# Mutating a minibinder against a DUF4352 protein

The target is a DUF4352 domain-containing protein from *Dethiosulfatarculus sandiegensis*, and the sequence used here may cover just one domain of it. The binding site is mostly β-strand, bordered by loops, and the binder is a largely helical miniprotein of 81 residues.

Target sequence: MVLALAAFFMAGCAATKPTPPKPESFACAAKGNLVRSLVPEAKLTGFDCHFAKYKNVKSLYFRVSLKNVSSEPQRFRVNIFLENGKAVGGLVPRKGKPPVLKPGQEVTVKYPVQGMDQKPKSVTLMVKSASY

Starting binder: GEELTKEEERFLRRMHKLFKRYAKKGPKGFKKFLKKFIKATGKNIKAFQRLLVQFFKKFSKDFDRFQRKYGSLNNNNDDDQ

Predicted structure:
């Protein structure tokens, strides 16, 4: 069983191959400056921010995790509004036949704000139902 | 939710007229609308956030129509799929 131990050992050594560092995450809004308004069918299971390049420019990313907590298929629309007049968001899910989250289904989506290289002062997050 | 005062209702009706004027110009017009909304609240972050939520709840049908027509409020292109 030397080959089995060697293969296991080499698999362990191969696990040292560096994965890309994940971006530092931070709370999107400080000091209670996050306002949320979600329809009852949606649960926000994750909401954080990081910086990364978007079209070669340092940009703020919103990472949003949503769960359909209703008993019906749902499509959601996410809207995120900032104090500087910028707004991002989109349909969740973006694709599918039909483009819905099943009951209990959870997804994570990201929204870049092109060229925004500073943390937002305030964040207003709205999630509502959308037709499909 | 806190009930709107008469003054806040008047404000939201004024913003609704502004929305209809600027939002028909698409996402760039919506960005201008949002900046004017912020300015009209005296750049008071708490007032802005509260009134914006109430605005989109109150005028949800017009907002839905805008979003169906233009898809996204994202000021970026839709190439980050």
């Amino acid at each position: 069983m030397v080959l089995a131990l060697a293969a296991f050992f080499m698999a362990g050594c191969a696990a040292t191959k560096p994965t890309p560092p994940k971006p530092e995450s931070f709370a999107c809004a400080a000091k209670g400056n996050l306002v949320r308004s979600l329809v009852p069918e949606a649960k926000l299971t994750g909401f954080d921010c990081h910086f990364a390049k978007y079209k070669n420019v340092k940009s703020l990313y919103f990472r949003v995790s949503l769960k359909n907590v209703s008993s019906e298929p749902q499509r959601f629309r996410v809207n995120i509004f900032l104090e500087n007049g910028k707004a991002v968001g989109g349909l969740v899910p973006r694709k599918g036949k039909p483009p819905v989250l099943k009951p209990g289904q959870e997804v994570t989506v990201k929204y870049p704000v092109q060229g925004m290289d500073q943390k937002p002062k305030s964040v207003t997050l709205m999630v509502k139902s959308a037709s499909y | 939710g806190e009930e709107l005062t008469k003054e806040e209702e008047r404000f939201l009706r004024r913003m609704h007229k502004l929305f209809k004027r600027y939002a028909k110009k698409g996402p760039k017009g919506f960005k201008k609308f949002l900046k004017k909304f912020i300015k009209a609240t005296g750049k008071n972050i708490k007032a802005f956030q509260r009134l914006l939520v109430q605005f989109f709840k109150k005028f949800s049908k017009d907002f839905d129509r805008f979003q169906r027509k233009y898809g996204s409020l994202n000021n970026n292109n839709d190439d980050d799929q």

On the target, the site includes the hydrophobic V35, F81 and M126, with charged residues such as R77, E83, K86, R94 and K128 among and around them. The binder meets this surface with helices 2, 3 and 4 and a polar C-terminal tail.

All structures and outcomes here come from computation, and real binding may differ. Each mutant is built on, and compared with, the best design so far, which we call the incumbent.

## F30G/R68K

The F30G/R68K mutant is predicted to bind more loosely than the incumbent, which at this point is the starting design. In binder helix 2, F30 rests against target F81, a contact that glycine cannot keep without a side chain. Binder position 68, in helix 4, has no stable contact as either arginine or lysine. The missing ring is the likelier cause, and glycine also tends to destabilize helices, but the two mutations are not separated here. Neither is kept.

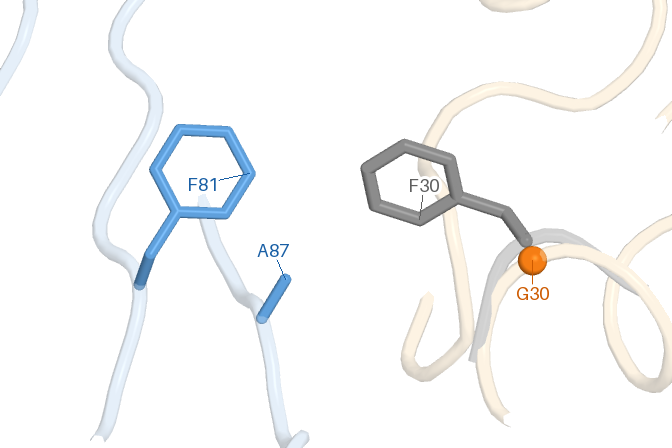
F30G beside target F81 and A87, with the old side chain in gray, the new one in orange and target residues in blue. Here and below, any dashes link polar atoms that lie close in one sampled model; the text goes by what most predictions agree on, which may be fewer bonds.

## N76D

With N76D in place, predicted binding stays level. In the binder's tail, N76 hydrogen-bonds to the backbone of target P112 and Q114 and lies against Q114. Aspartate has a similar shape but no side-chain hydrogen-bond donor, and it only grazes target K86 and Q114. The original bonds seem to be worth little, perhaps because a flexible tail pays an entropic price to form them. The incumbent stays.

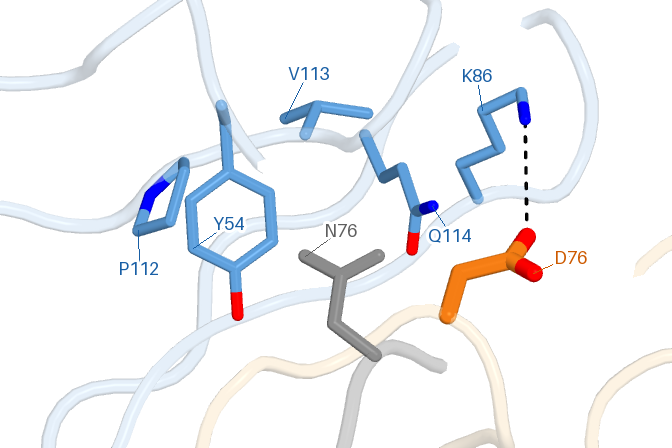
N76D with target Y54, K86, P112, V113 and Q114.

## L73V

L73V leaves predicted affinity about where it was. The leucine, in binder helix 4, sits against target N79, F81 and A87. The shorter valine no longer reaches F81 and only brushes N79, A87 and V88. This packing looks dispensable, possibly because several other binder side chains already cover target F81. Leucine remains for the next mutant.

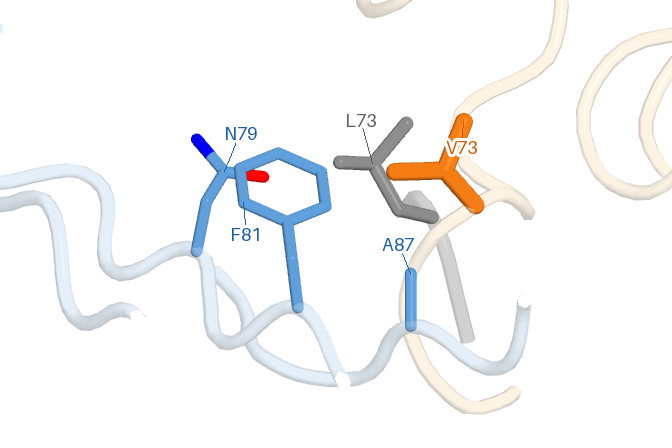
L73V with target N79, F81 and A87.

## V53L

V53L is probably neutral for predicted binding. In binder helix 3, valine contacts target S37 and M126, whereas leucine contacts V35, S37 and T124. Meanwhile, binder F63 picks up target M126. Hydrophobic contact is redistributed across the strands, which may explain why the larger side chain brings no net benefit. It is not adopted.

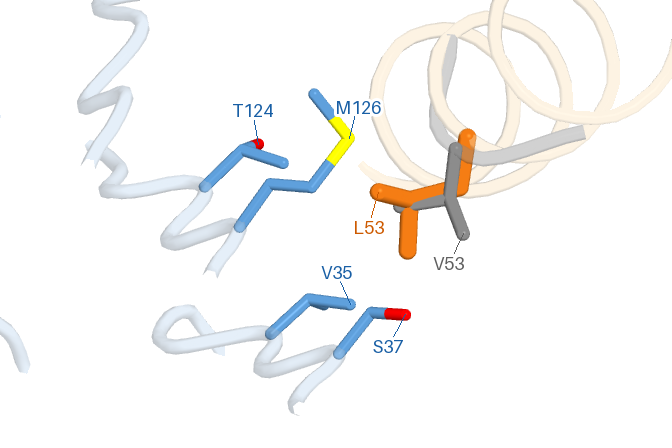
V53L with target V35, S37, T124 and M126.

## N77D

The N77D mutant is expected to bind about as tightly as the incumbent. In the tail, binder N77 makes only glancing contact with target Y54, and aspartate finds no lasting partner. There is little to lose here, and the new charge forms no salt bridge. The incumbent is unchanged.

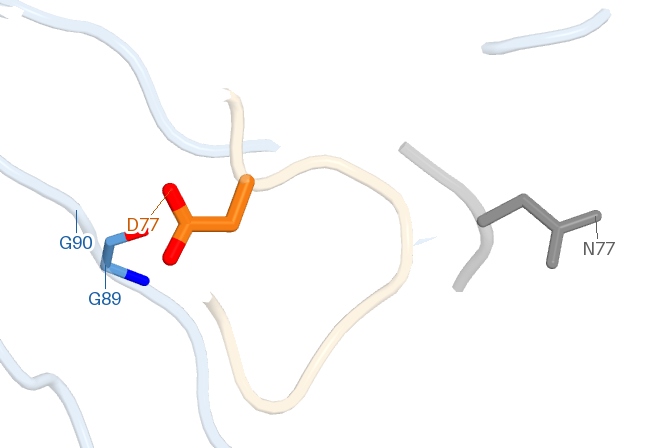
N77D near target G89 and G90, with the old binder overlaid on the new pose.

## F48L

With F48L, predicted binding falls. F48, in binder helix 3, only skims target L82 and E83, and leucine retains just the light touch on E83. So small a change in contacts hardly explains the result. The ring may help support the binder's own helices, though that is a guess. Phenylalanine stays.

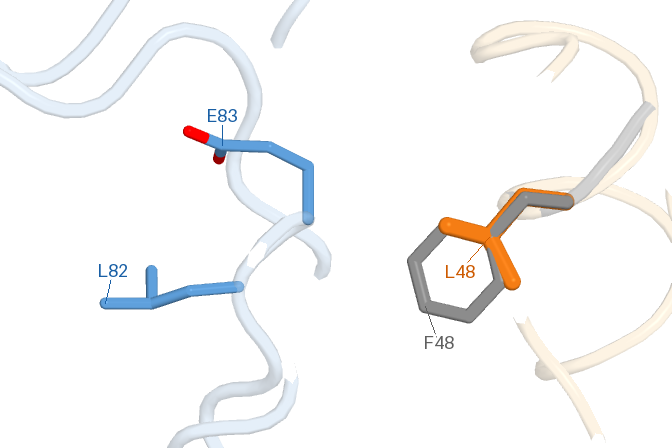
F48L with target L82 and E83.

## D64R/Q81H

D64R/Q81H brings a predicted loss of affinity. In binder helix 4, D64 forms a salt bridge with target K128, while the binder's terminal Q81 lies against target R94. Neither replacement holds a stable contact. Elsewhere, binder F56 gains a backbone hydrogen bond to target K128, and binder N74 settles against target V88, but these evidently do not compensate.

Putting arginine near a lysine could turn attraction into repulsion. With Q81H also present, however, the loss cannot be pinned on the charge reversal. Both mutations are dropped.

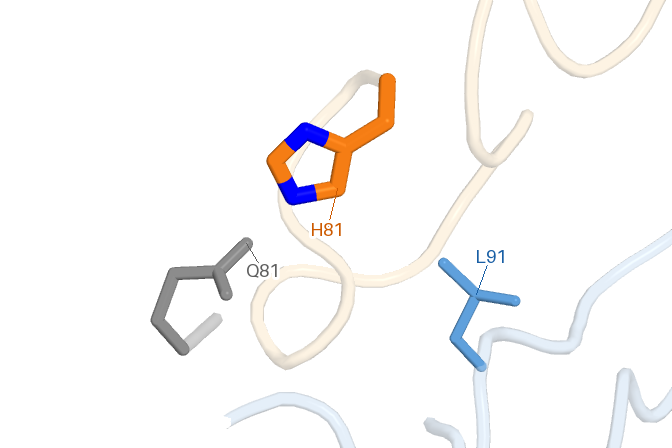
Q81H near target L91, with the old binder overlaid on the new pose.

## Q67A/R68E

Q67A/R68E probably makes no difference to modelled binding. In binder helix 4, Q67 leans on target R77 and hydrogen-bonds to target N79 and K128. Alanine keeps the R77 contact but cannot make those bonds. Binder position 68 goes from no stable contact to a faint one with R77, and binder N74 gains contact with target V88. Either the glutamine's hydrogen bonds matter little or the other changes offset their loss. The pair is not retained.

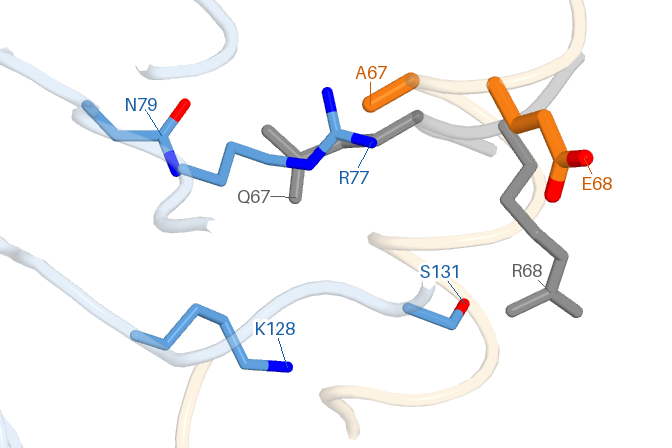
Q67A and R68E with target R77, N79, K128 and S131.

## Q49M/L73Y

The Q49M/L73Y mutant is predicted to hold the target about as well as the incumbent does. In binder helix 3, Q49 hydrogen-bonds to the backbone of target N33 and V123, bonds to T124 and rests on V35. Methionine trades this polar network for packing against target N33, L34, V35 and S122.

At binder position 73, tyrosine gives up target F81, keeps N79 and A87, and adds V88 along with a hydrogen bond to N79. Binder F48 also sits more firmly on target L82. Gains and losses may be cancelling, and the incumbent stands.

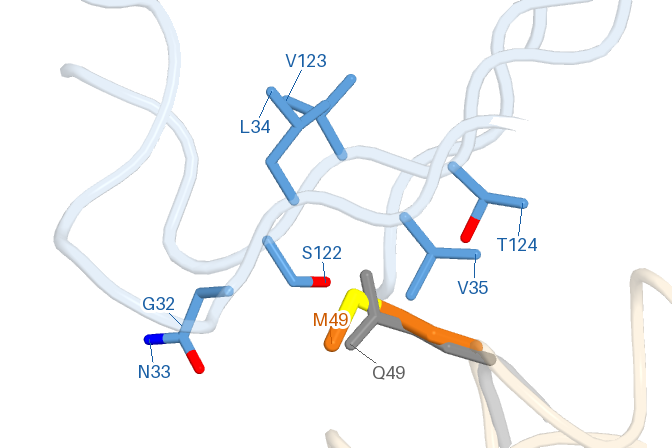
Q49M with target G32, N33, L34, V35, S122, V123 and T124.

## F30Y

With F30Y, computed binding weakens. Tyrosine adds only a hydroxyl to the binder's ring, yet the packing against target F81 dwindles to a marginal touch. A new contact between binder N75 and target K86 does not make up for it.

Because this mutation comes alone, it shows that position 30 is sensitive. Together with the glycine mutant, it suggests a need for a nonpolar ring seated closely against target F81. F30 stays.

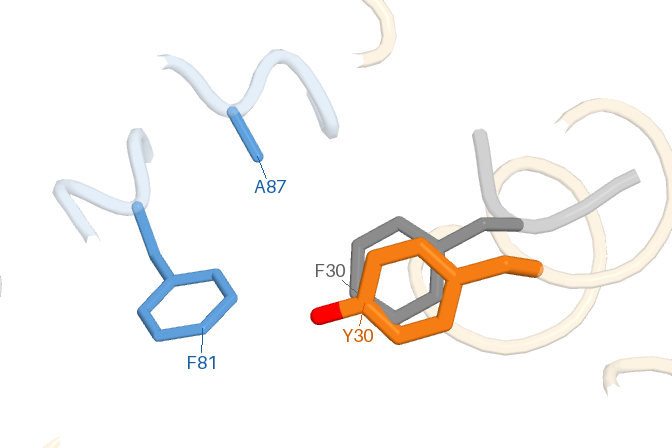
F30Y with target F81 and A87.

## L34I/I45Q

L34I/I45Q lowers predicted affinity. In binder helix 2, L34 contacts target F81 and G85, but isoleucine, which branches closer to the backbone, keeps only G85. In helix 3, binder I45 just grazes target K121 and S122, whereas glutamine fits against N33 and S122 and hydrogen-bonds to N33.

Position 45 gains contacts, so the lost reach from helix 2 to target F81 is the more plausible cause, although neither mutation is tested alone. Both are discarded.

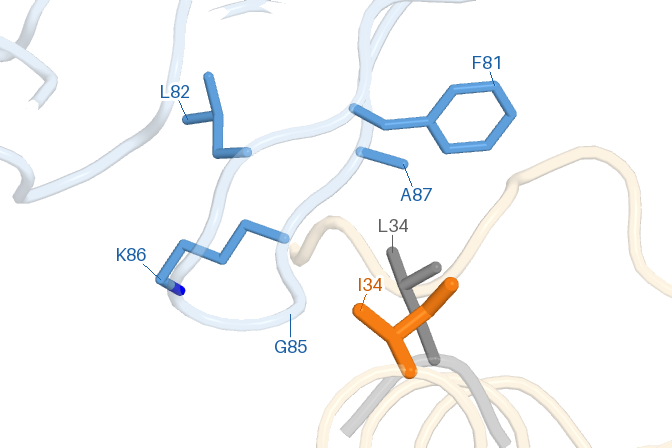
L34I with target F81, L82, G85, K86 and A87.

## K31E/L73H

K31E/L73H is probably a better binder, according to the prediction. In binder helix 2, K31 hardly reaches target G85 and carries the same charge as the neighboring K86. Glutamate nestles against both and forms a salt bridge with K86. At binder position 73, histidine gives up the leucine's contacts with target N79, F81 and A87 and makes no stable ones of its own.

The new charge pair is the natural explanation, and the earlier valine mutant suggests that the packing at 73 is cheap to lose. Still, no mutant isolates either change. Both are carried forward in the new incumbent.

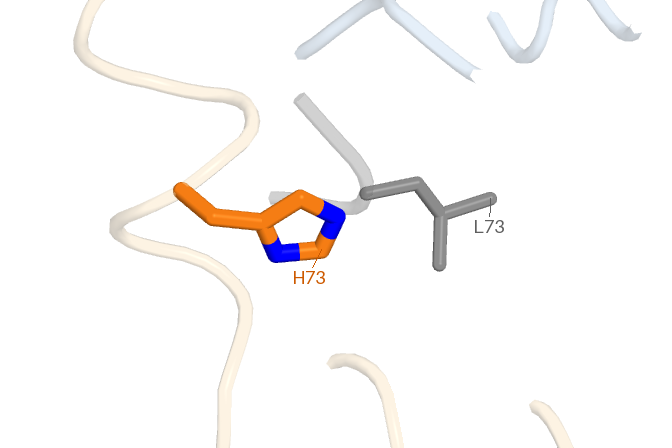
L73H with the old binder overlaid on the new pose and no target residue near enough to be drawn.

## I38Y

Added to K31E/L73H, I38Y gives a binder that is predicted to be tighter than the incumbent. This position in binder helix 2 lies against target E83 both before and after. Elsewhere, binder I45 now packs against target S122, and the binder's tail residue D79 forms a salt bridge with target R94.

Tyrosine offers a broad face and a polar tip, which may suit a charged loop better than isoleucine does. The gain belongs to this mutation, but some of it could come indirectly through those other contacts. Y38 joins the incumbent.

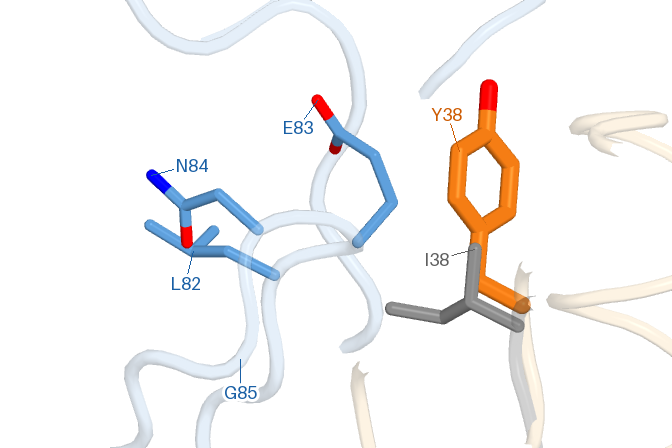
I38Y with target L82, E83, N84 and G85.

## Q67L

With Q67L, predicted binding holds steady. In the current incumbent, binder Q67 rests on target R77 and hydrogen-bonds to target N79. Leucine preserves the packing and loses the bond. This agrees with the earlier alanine mutant and suggests that hydrogen bonding from position 67 is optional. Glutamine is left in place.

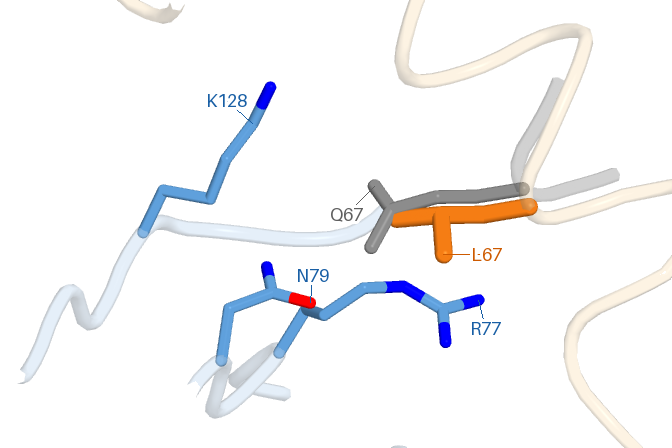
Q67L with target R77, N79 and K128.

## N77Q/D79W

N77Q/D79W comes out even in predicted affinity. In the incumbent's tail, N77 now lies against target Y111, while its glutamine replacement only brushes target G89. Tryptophan at binder position 79 exchanges the salt bridge with target R94 for packing against Y54, Y111 and P112. Aromatic rings and proline are good partners for tryptophan, but the new contacts may simply replace what is lost. Neither mutation is kept.

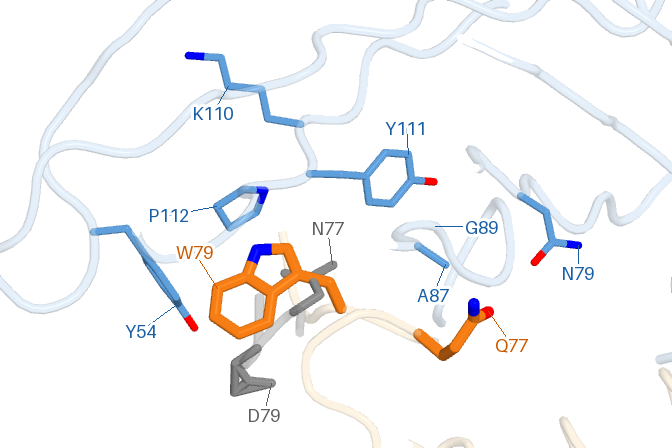
D79W and N77Q with target Y54, N79, A87, G89, K110, Y111 and P112, with the old binder overlaid on the new pose.

## K46Q/D64L

K46Q/D64L is probably neutral as far as computed binding goes. In binder helix 3, K46 hydrogen-bonds to the backbone of target G32, which glutamine only grazes. Leucine at binder position 64 loses the salt bridge with target K128 and makes faint contact with R77.

Neither polar interaction appears essential. The earlier D64R/Q81H result may therefore reflect the added positive charge or Q81H more than the broken bridge. The incumbent stays.

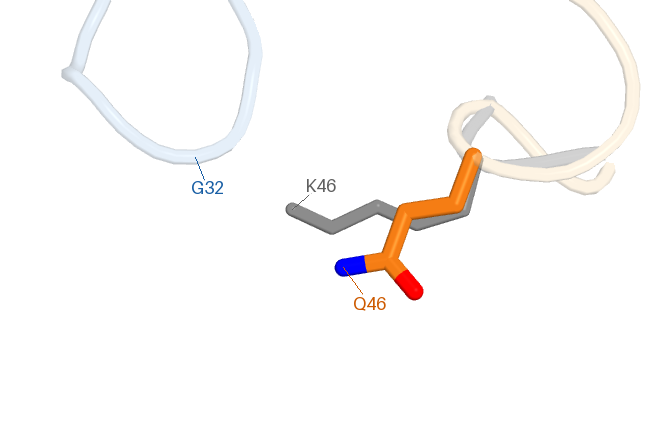
K46Q with target G32.

## The final design

The best design carries K31E/I38Y/L73H. It is predicted to bind far better than the starting design, and its interface is modelled with confidence.

Final binder: GEELTKEEERFLRRMHKLFKRYAKKGPKGFEKFLKKFYKATGKNIKAFQRLLVQFFKKFSKDFDRFQRKYGSHNNNNDDDQ

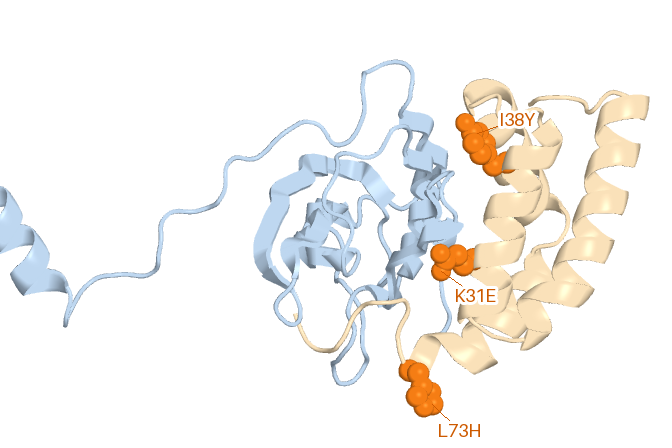
The whole final complex, with the target in pale blue, the binder in pale orange and side chains that differ from the start as orange spheres.

## What this target wants

The predictions favor close hydrophobic packing around target F81 and M126. Binder F30, L34, L52, F56 and F63 surround F81, while V53 and F56 cover M126. The clearest preferences are for phenylalanine at binder position 30 and at 48, beside target L82 and E83. Leucine at 34 also looks preferable, though the evidence comes from a double mutant. L52, F56 and F63 are never mutated, so their importance is inferred from contacts alone.

Along the target's E83 to K86 stretch, the predictions favor tyrosine at binder position 38, against E83, and probably an acidic side chain at 31, opposite K86. They are more permissive at binder positions 53, 67 and 73 and in the tail, where contacts can be traded with little effect. Hydrogen bonds and salt bridges from binder positions 46, 49 and 64 also appear replaceable, at least in the combinations tried.

The modelled results argue against removing the ring or adding a hydroxyl at binder position 30, and against shrinking F48 to leucine. More tentatively, they discourage isoleucine at 34 and a positive charge at 64, near target K128.